The binder covers a surface of the MoaD/ThiS family protein from a Candidatus Bathyarchaeota archaeon that spans several strands, part of a helix and neighbouring loops, including the C-terminal tail. It presents a mix of hydrophobic side chains, arginines and exposed backbone.

Target sequence: MEVKVRLFARLREIAGSREVSIEVGDGSTVEDVVEKLSERFGGEFRRYLEENLREERLYLVLNGVGIDRSRASTTSVRDGDILAIIPPIGGG

Starting minibinder, 86 residues: GEEEFDVEQLIDFLENNTVEELLGEEGSQEIILELLKGLASKISESKLISIIAVIILDNNEDLTEEEAIEVAERLIEAYKEKYPEQ

Backbone model:
């Protein structure tokens, strides 16, 4: 199944795209989508994403509904879902 | 369910209106403040400011981060002025 990921600000700049499609298997969670995204772009993207996720500075929005980071591993995704990842403002 | 206010609508509106339209006392500001009213009970003010500023910065490449934050702060202040309750 495919989940569309909307990228903003620094994440968009590093990835070179406003939107990407991520393919995941049945039973996948928001956390699984984020991990696949990290694998796809690697490097700076992964480091930025992991650092800001650990510091609870990313706002995750699934189909318009904000998802707390603590729920990412238990929030299931479905085909055609839209996940927006909104990084913090600030820094360089 | 989860049918209450949709952050996606806020994002779309910020992307489709100029900073002048958003900060002016025209219809665009009224709409954005109504969207903020729906989100304020679910998202902290500081997080709302951050979200708005990121989208403004992303959509207006001529602005600095400081300018984008100022726009977001002005929108939140206008929201609080229009809806002064907690």

All structures and binding effects described here are predictions, and nothing has been measured.

At the start, binder helices 1 and 4 make most of the contacts, while helix 5 meets the target's tail. Each mutant is built on the baseline, the best design so far, and its swaps carry forward only if it scores above that baseline.

How does the starting design fare with Ile11Tyr and Glu15Arg?

Result: The mutant scores below the baseline. In helix 1, Ile11 rests on target Phe8 and Glu15 forms a salt bridge with target Arg6. The mutant cannot be placed reliably, but an arginine facing another arginine may repel it, and tyrosine may fit poorly.

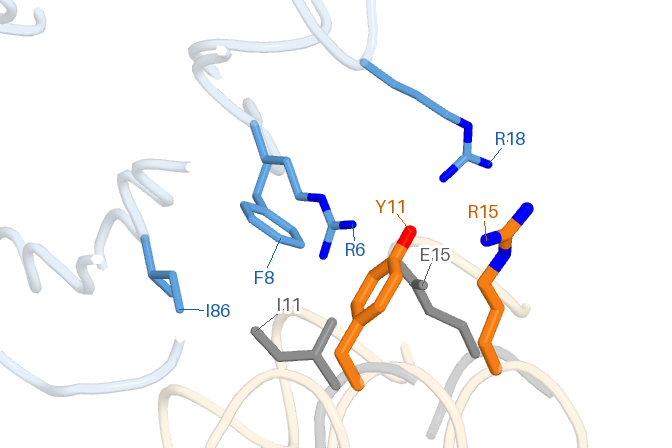
Ile11Tyr and Glu15Arg near target Arg6 and Phe8, with old side chains gray, new ones orange and target residues blue. These views use one predicted model apiece and draw its polar contacts as dashes; only those that persist from model to model count as bonds in the text.

What follows from Val7Ile and Asp58Phe?

Result: This pair scores far below the baseline, with no dependable pose. Val7 in helix 1 ordinarily touches target Tyr59 and Val61. Asp58 in helix 4 pairs with target Arg12 and Arg18 and hydrogen-bonds to the backbone of target Ala9. Phenylalanine can supply neither the charge nor that bond, a plausible cost, though the larger isoleucine could also contribute.

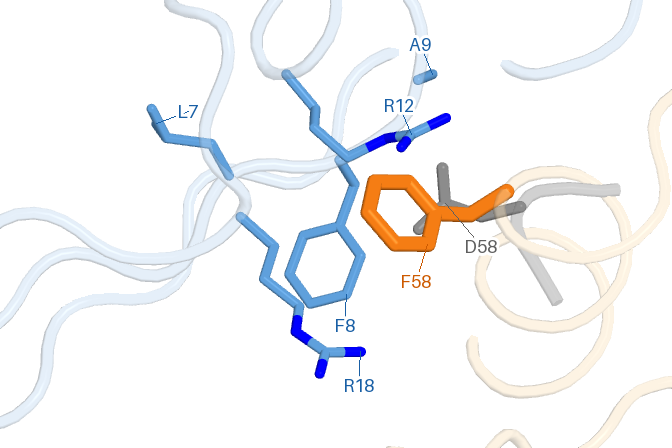
Asp58Phe beside target Phe8, Ala9, Arg12 and Arg18.

Where do Glu15Asp and Ile55Tyr leave the design?

Result: It scores about level with the baseline, which stays. The shorter Asp15 loses the bridge to target Arg6, while Tyr55 in helix 4 keeps isoleucine's contact with target Phe8. The binder shifts and gains backbone hydrogen bonds to target Gly64 and Gly66, perhaps offsetting its losses.

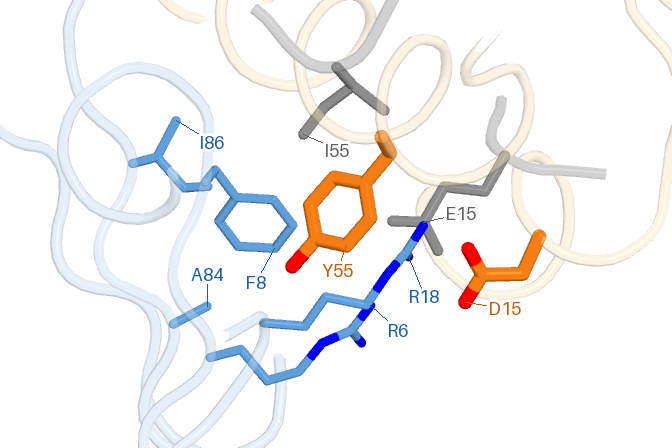
Ile55Tyr and Glu15Asp with target Arg6, Phe8 and Ile86.

What happens with Asp6Asn and Glu8Asn?

Result: The mutant scores above the baseline, and both swaps are kept. Asn6, in the loop before helix 1, settles against target Gly64, which aspartate only grazed. Asn8 also meets that glycine, giving up glutamate's bridge to target Arg6. Elsewhere, Val7 leaves target Tyr59 and Asp58 loses its bridge to target Arg18. Neutral amides may suit the glycine's loop better than acids do, but neither swap is tested alone.

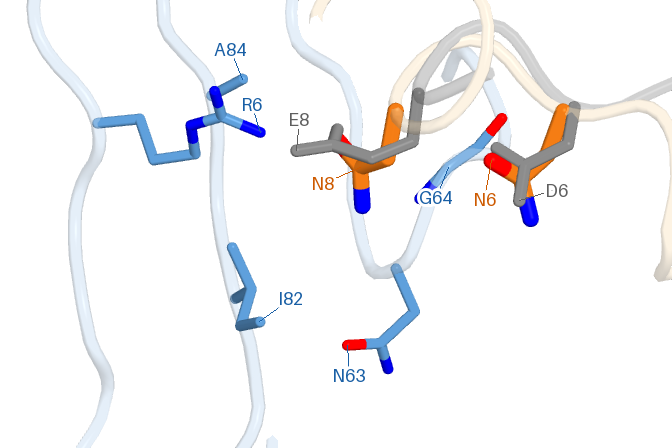
Glu8Asn and Asp6Asn near target Arg6, Asn63 and Gly64.

How do Val54Tyr and Ile69Met compare?

Result: Together they score far below the baseline. Val54 in helix 4 nestles against target Ile86 and Ile89, and Ile69 in helix 5 also meets the latter. No trustworthy pose emerges, so crowding by the much larger tyrosine is only an inference.

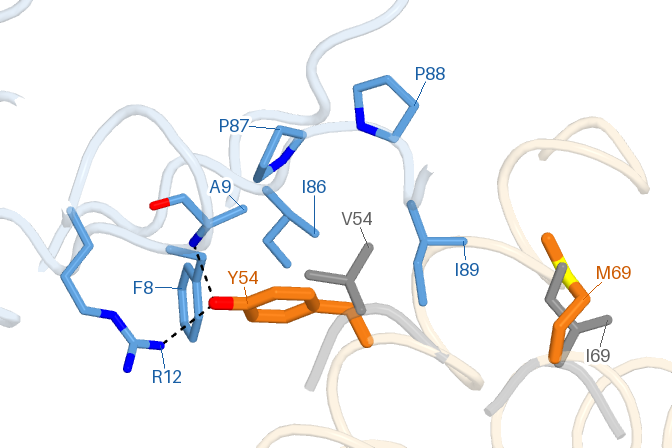
Val54Tyr and Ile69Met with target Phe8, Ile86 and Ile89.

What comes of Ile11Phe, Ala53Ser and Asn59Ser?

Result: The trio scores far below the baseline. Phe11 reaches beyond target Phe8 to Arg6, Ala84 and Ile86, but Val7 loses its backbone bond to target Gly64 and its contact with target Val61. In helix 4, Ser53 only brushes target Ile89, where alanine packed, and Ser59 drops a faint contact with target Arg18. The ring's new contacts may come at the expense of how helix 1 sits.

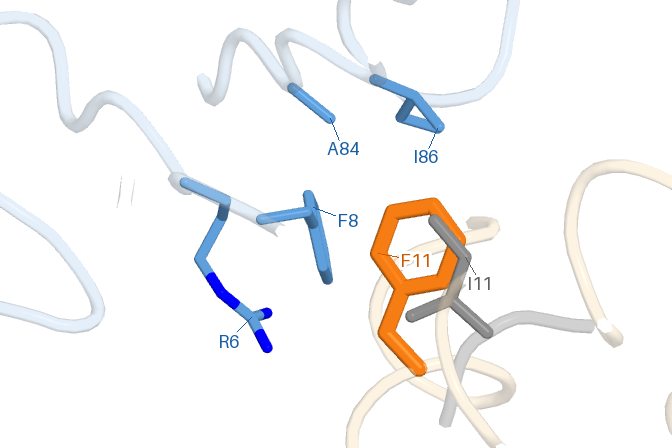
Ile11Phe among target Arg6, Phe8, Ala84 and Ile86.

How does helix 4 take Lys47Arg and Asn59Gly?

Result: The design scores below the baseline. Arg47 keeps lysine's contact with target Tyr59 and adds a hydrogen bond to the backbone of target Leu58. Gly59 loses a marginal contact with target Arg18. These contacts hardly explain the drop, though glycine's flexibility could loosen the helix.

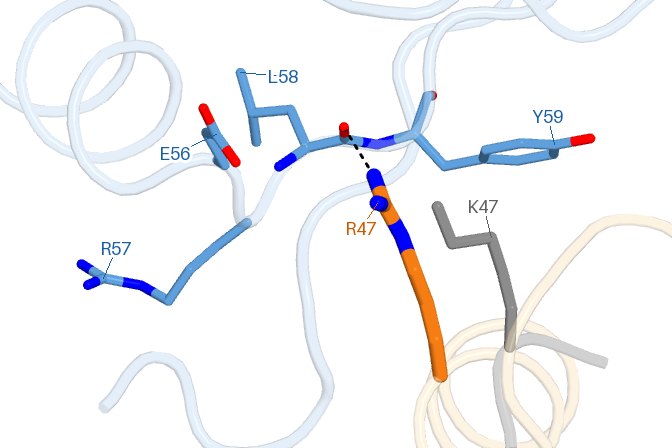
Lys47Arg beside target Leu58 and Tyr59.

What if Lys47Arg comes with Ser50Asn and Glu77Ala?

Result: This combination scores above the baseline and replaces it. In helix 4, Ser50 hydrogen-bonds to the backbone of target Ile89; Asn50 keeps that bond, adds one to the backbone of target Pro87 and lies against target Pro88. Arg47 stays on target Tyr59, and position 77 in helix 5 has no lasting target contact either way. The amide's fit to the tail is a plausible source of the gain, although no mutant isolates it.

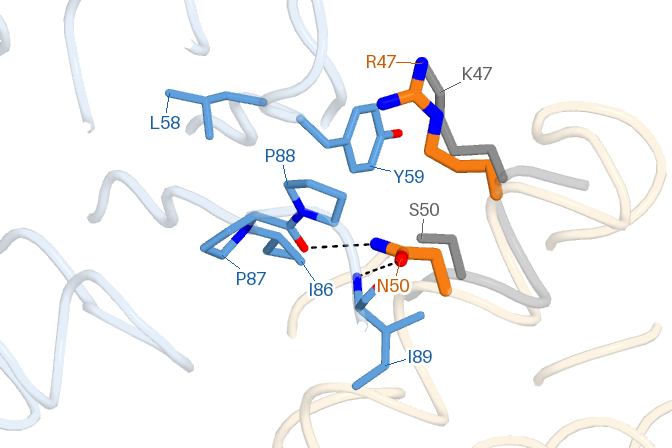
Ser50Asn and Lys47Arg with target Tyr59, Pro87, Pro88 and Ile89.

What is the effect of Arg47Val, Asn50Trp and Asp58Tyr?

Result: The mutant scores far below the baseline. Val47 still meets target Tyr59, and Trp50 spreads across target Arg57 to Tyr59 and the tail prolines, but loses the bond to target Ile89. Tyr58 touches target Ala9 and Arg12 without aspartate's hydrogen bond or salt bridge. Broader packing apparently fails to replace these polar links.

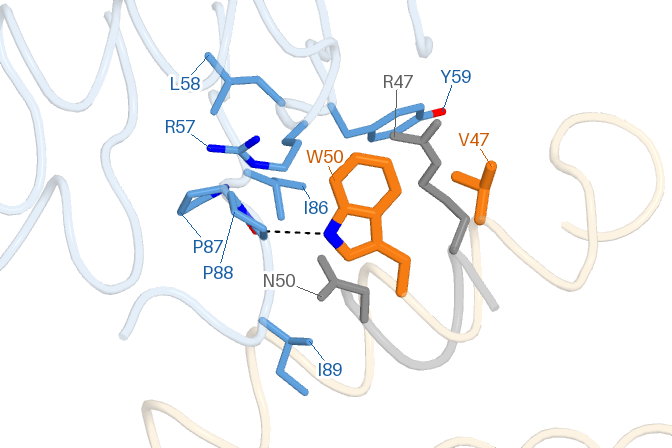
Asn50Trp and Arg47Val near target Arg57, Tyr59, Pro87 and Pro88.

How do Val7Ala, Arg47Met and Asp58Trp fare?

Result: They score far below the baseline, and the binder's placement is uncertain. Alanine offers less surface to target Val61, methionine changes the side chain on target Tyr59, and tryptophan removes the charge paired with target Arg12. Any of these could contribute.

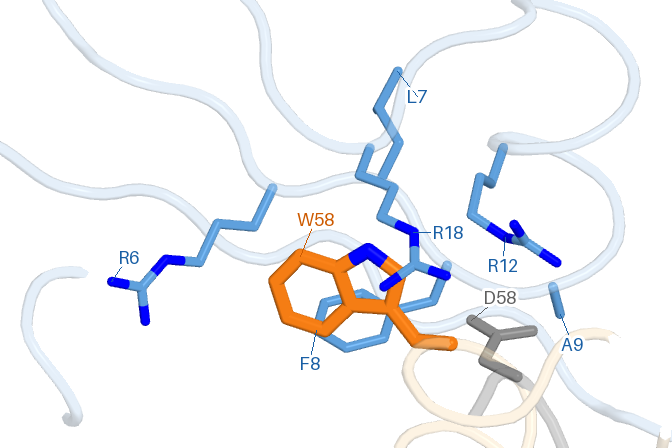
Asp58Trp with target Phe8, Ala9 and Arg12.

What about Asp58Trp alongside Asn6Arg and Glu15Gly?

Result: This version also scores far below the baseline. Arg6 of the binder leaves target Gly64, and Gly15 cannot bridge to target Arg6. In a shifted pose, Trp58 lies against target Arg6, Phe8 and Arg18, while Val7 loses its backbone bond to target Gly64. Removing both acids may unseat the binder despite the ring's new contacts.

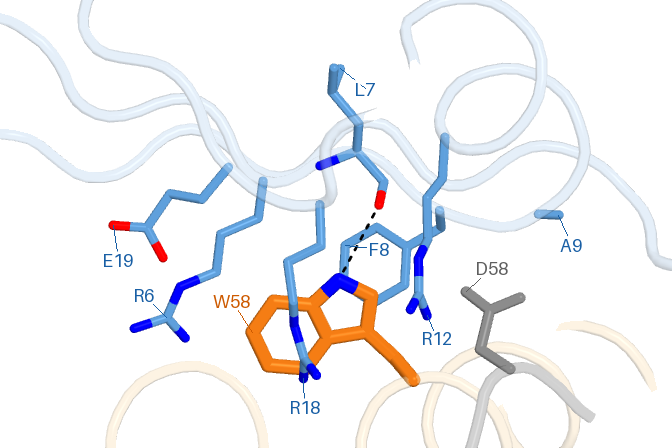
Asp58Trp among target Arg6, Leu7, Phe8 and Arg18.

Where do Asn8Glu, Asn50Asp and Ile55Met place the design?

Result: It scores far below the baseline. Glu8 remains against target Gly64, adding a backbone bond, and Met55 remains on target Phe8. Asp50 still touches target Pro88 but loses the hydrogen bonds to the tail, perhaps because its side chain, unlike asparagine's, cannot donate to a carbonyl. Ile11 also leaves target Phe8 and Asp12 loses its bridge to target Arg6, so the cost may be shared.

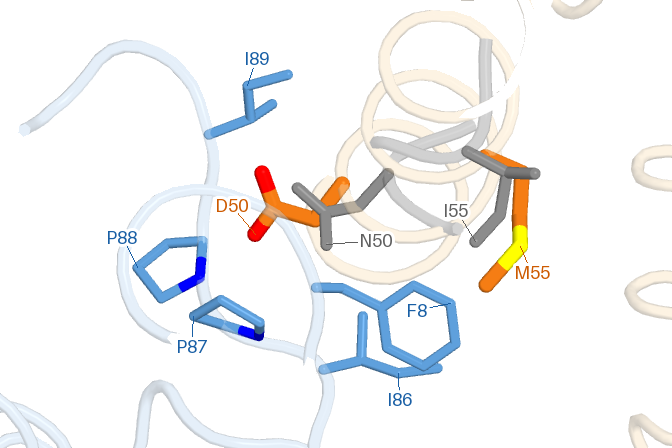
Asn50Asp and Ile55Met with target Phe8, Pro87, Pro88 and Ile89.

What do Val54Met, Leu57Val and Asp58Leu do in helix 4?

Result: The mutant scores far below the baseline and has no reliable pose. The original residues meet target Ile86 and Ile89 and, through Asp58, target Phe8, Ala9 and Arg12. Leucine resembles aspartate in shape, hinting that lost polarity matters at position 58 even without a bulky ring, though the other swaps cloud that reading.

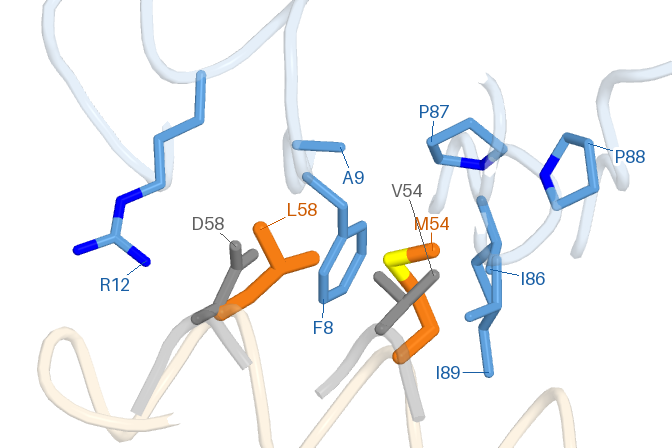
Val54Met and Asp58Leu near target Phe8, Arg12, Ile86 and Ile89.

How does the design respond to Asn6Ser, Ile11Asp and Asn50Tyr?

Result: It scores below the baseline. Tyr50 preserves hydrogen bonds to the backbone of target Pro87 and Ile89, and Asp11 adds salt bridges to target Arg6, Arg12 and Arg18 while still touching target Phe8. The pose shifts, however: positions 6 and 8 leave target Gly64, and Val7 loses its bond there. The new charge may draw helix 1 out of place.

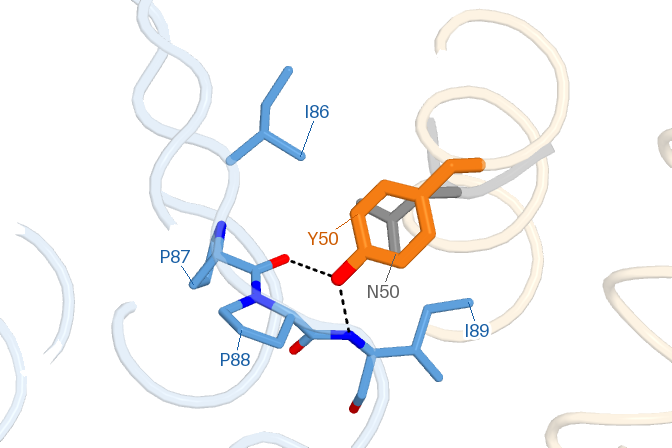
Asn50Tyr beside target Pro87, Pro88 and Ile89.

What follows from Arg47Gln and Asn50Thr?

Result: The pair scores below the baseline. Gln47 keeps the contact with target Tyr59, but Thr50 merely grazes target Pro87 and makes none of asparagine's hydrogen bonds. The short, branched threonine probably reaches the tail poorly, though losing the charge at position 47 may also count.

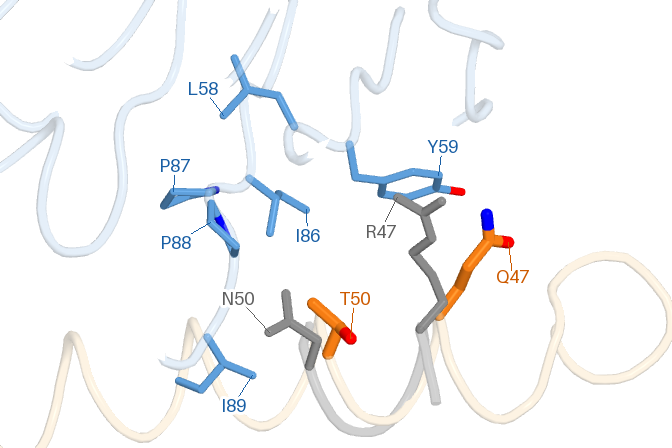
Asn50Thr and Arg47Gln with target Tyr59, Pro87 and Ile89.

How do Ile55Trp, Asp58Tyr and Ile69Ala compare?

Result: They score far below the baseline. With no credible pose, only the old contacts offer clues: tryptophan may crowd target Phe8, tyrosine cannot form the salt bridge to target Arg12, and alanine gives target Ile89 less to lean on.

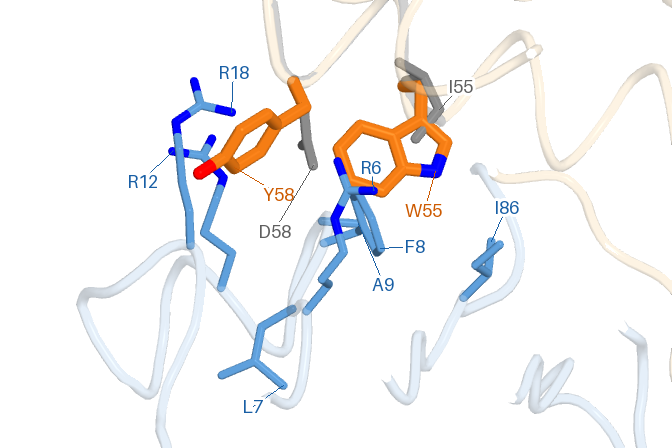
Asp58Tyr and Ile55Trp, overlaid on the baseline's pose, near target Phe8, Ala9 and Arg12.

What happens with Gln9Asp, Ile43Val and Leu57Phe?

Result: The mutant scores above the baseline, and all three swaps carry forward. Phe57 takes over leucine's contact with target Ile89, possibly covering that hydrophobic side chain more fully. Position 9 in helix 1 still has no lasting target contact, and loop position 43 still just skims target Tyr59. The contacts do not establish which swap helps.

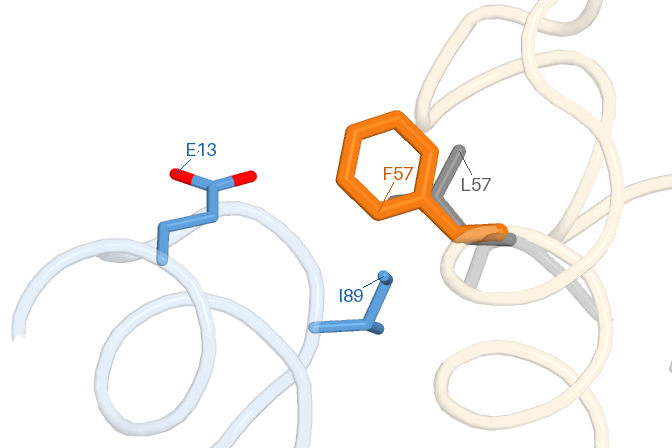
Leu57Phe beside target Glu13 and Ile89.

What comes of Glu2Leu and Leu35Ile?

Result: This pair scores above the baseline and is kept. Neither position, in the N-terminal loop and helix 3 respectively, holds a contact with the target before or after. Glu15 gains a salt bridge to target Arg12, so the benefit may be indirect, but its cause is unclear.

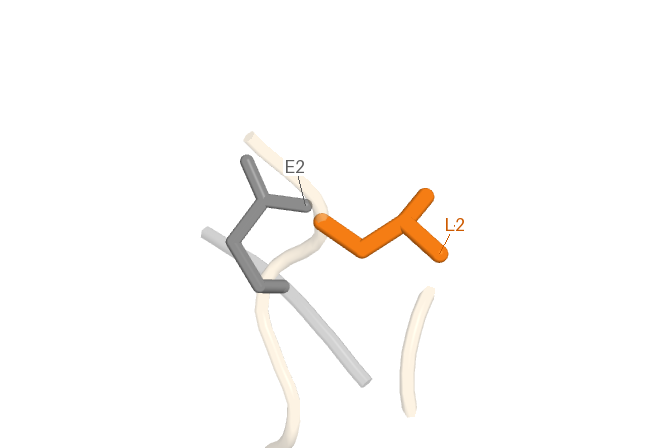
Glu2Leu, with no target residue near enough to be drawn.

That last mutant is the best design overall. It scores far above the start and has a confidently predicted interface, carrying Glu2Leu, Asp6Asn, Glu8Asn, Gln9Asp, Leu35Ile, Ile43Val, Lys47Arg, Ser50Asn, Leu57Phe and Glu77Ala.

Final sequence: GLEEFNVNDLIDFLENNTVEELLGEEGSQEIILEILKGLASKVSESRLINIIAVIIFDNNEDLTEEEAIEVAERLIAAYKEKYPEQ

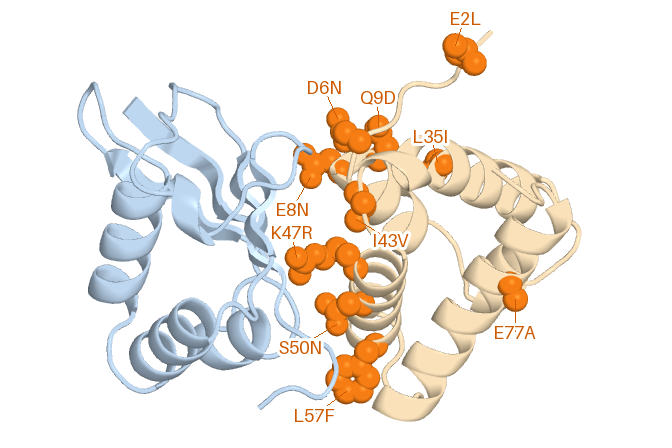
The whole final complex, with the target pale blue, the binder pale orange and side chains that differ from the start as orange spheres.

Against this target, the predictions favor a compact hydrophobic centre with well-placed polar groups around it. Binder Ile11, Val54 and Ile55 cover target Phe8, while Ala53, Val54, Phe57 and Ile69 surround target Ile89. Binder Ile51 and the long side chain of Arg47 lie on target Tyr59. An aromatic ring is accommodated at position 57, and tyrosine appears tolerated at 55, but every mutant that replaces Ile11 or Val54 scores lower.

Around that centre, the predictions favor acids facing the target's arginines: binder Asp12 and Glu15 for target Arg6, and Glu15 and Asp58 for target Arg12. Asp58 also bonds to the backbone of target Ala9, and every mutant lacking it scores far below its baseline, although each carries other swaps. Exposed target backbone appears to suit neutral amides, with binder Asn50 at the tail and Asn6 and Asn8 flanking Val7's backbone bond to target Gly64.

The predictions argue against aromatic or aliphatic replacements at position 58, extra bulk at 54, aspartate or threonine at 50, and changes that pull helix 1 away from target Gly64, even when they add contacts elsewhere.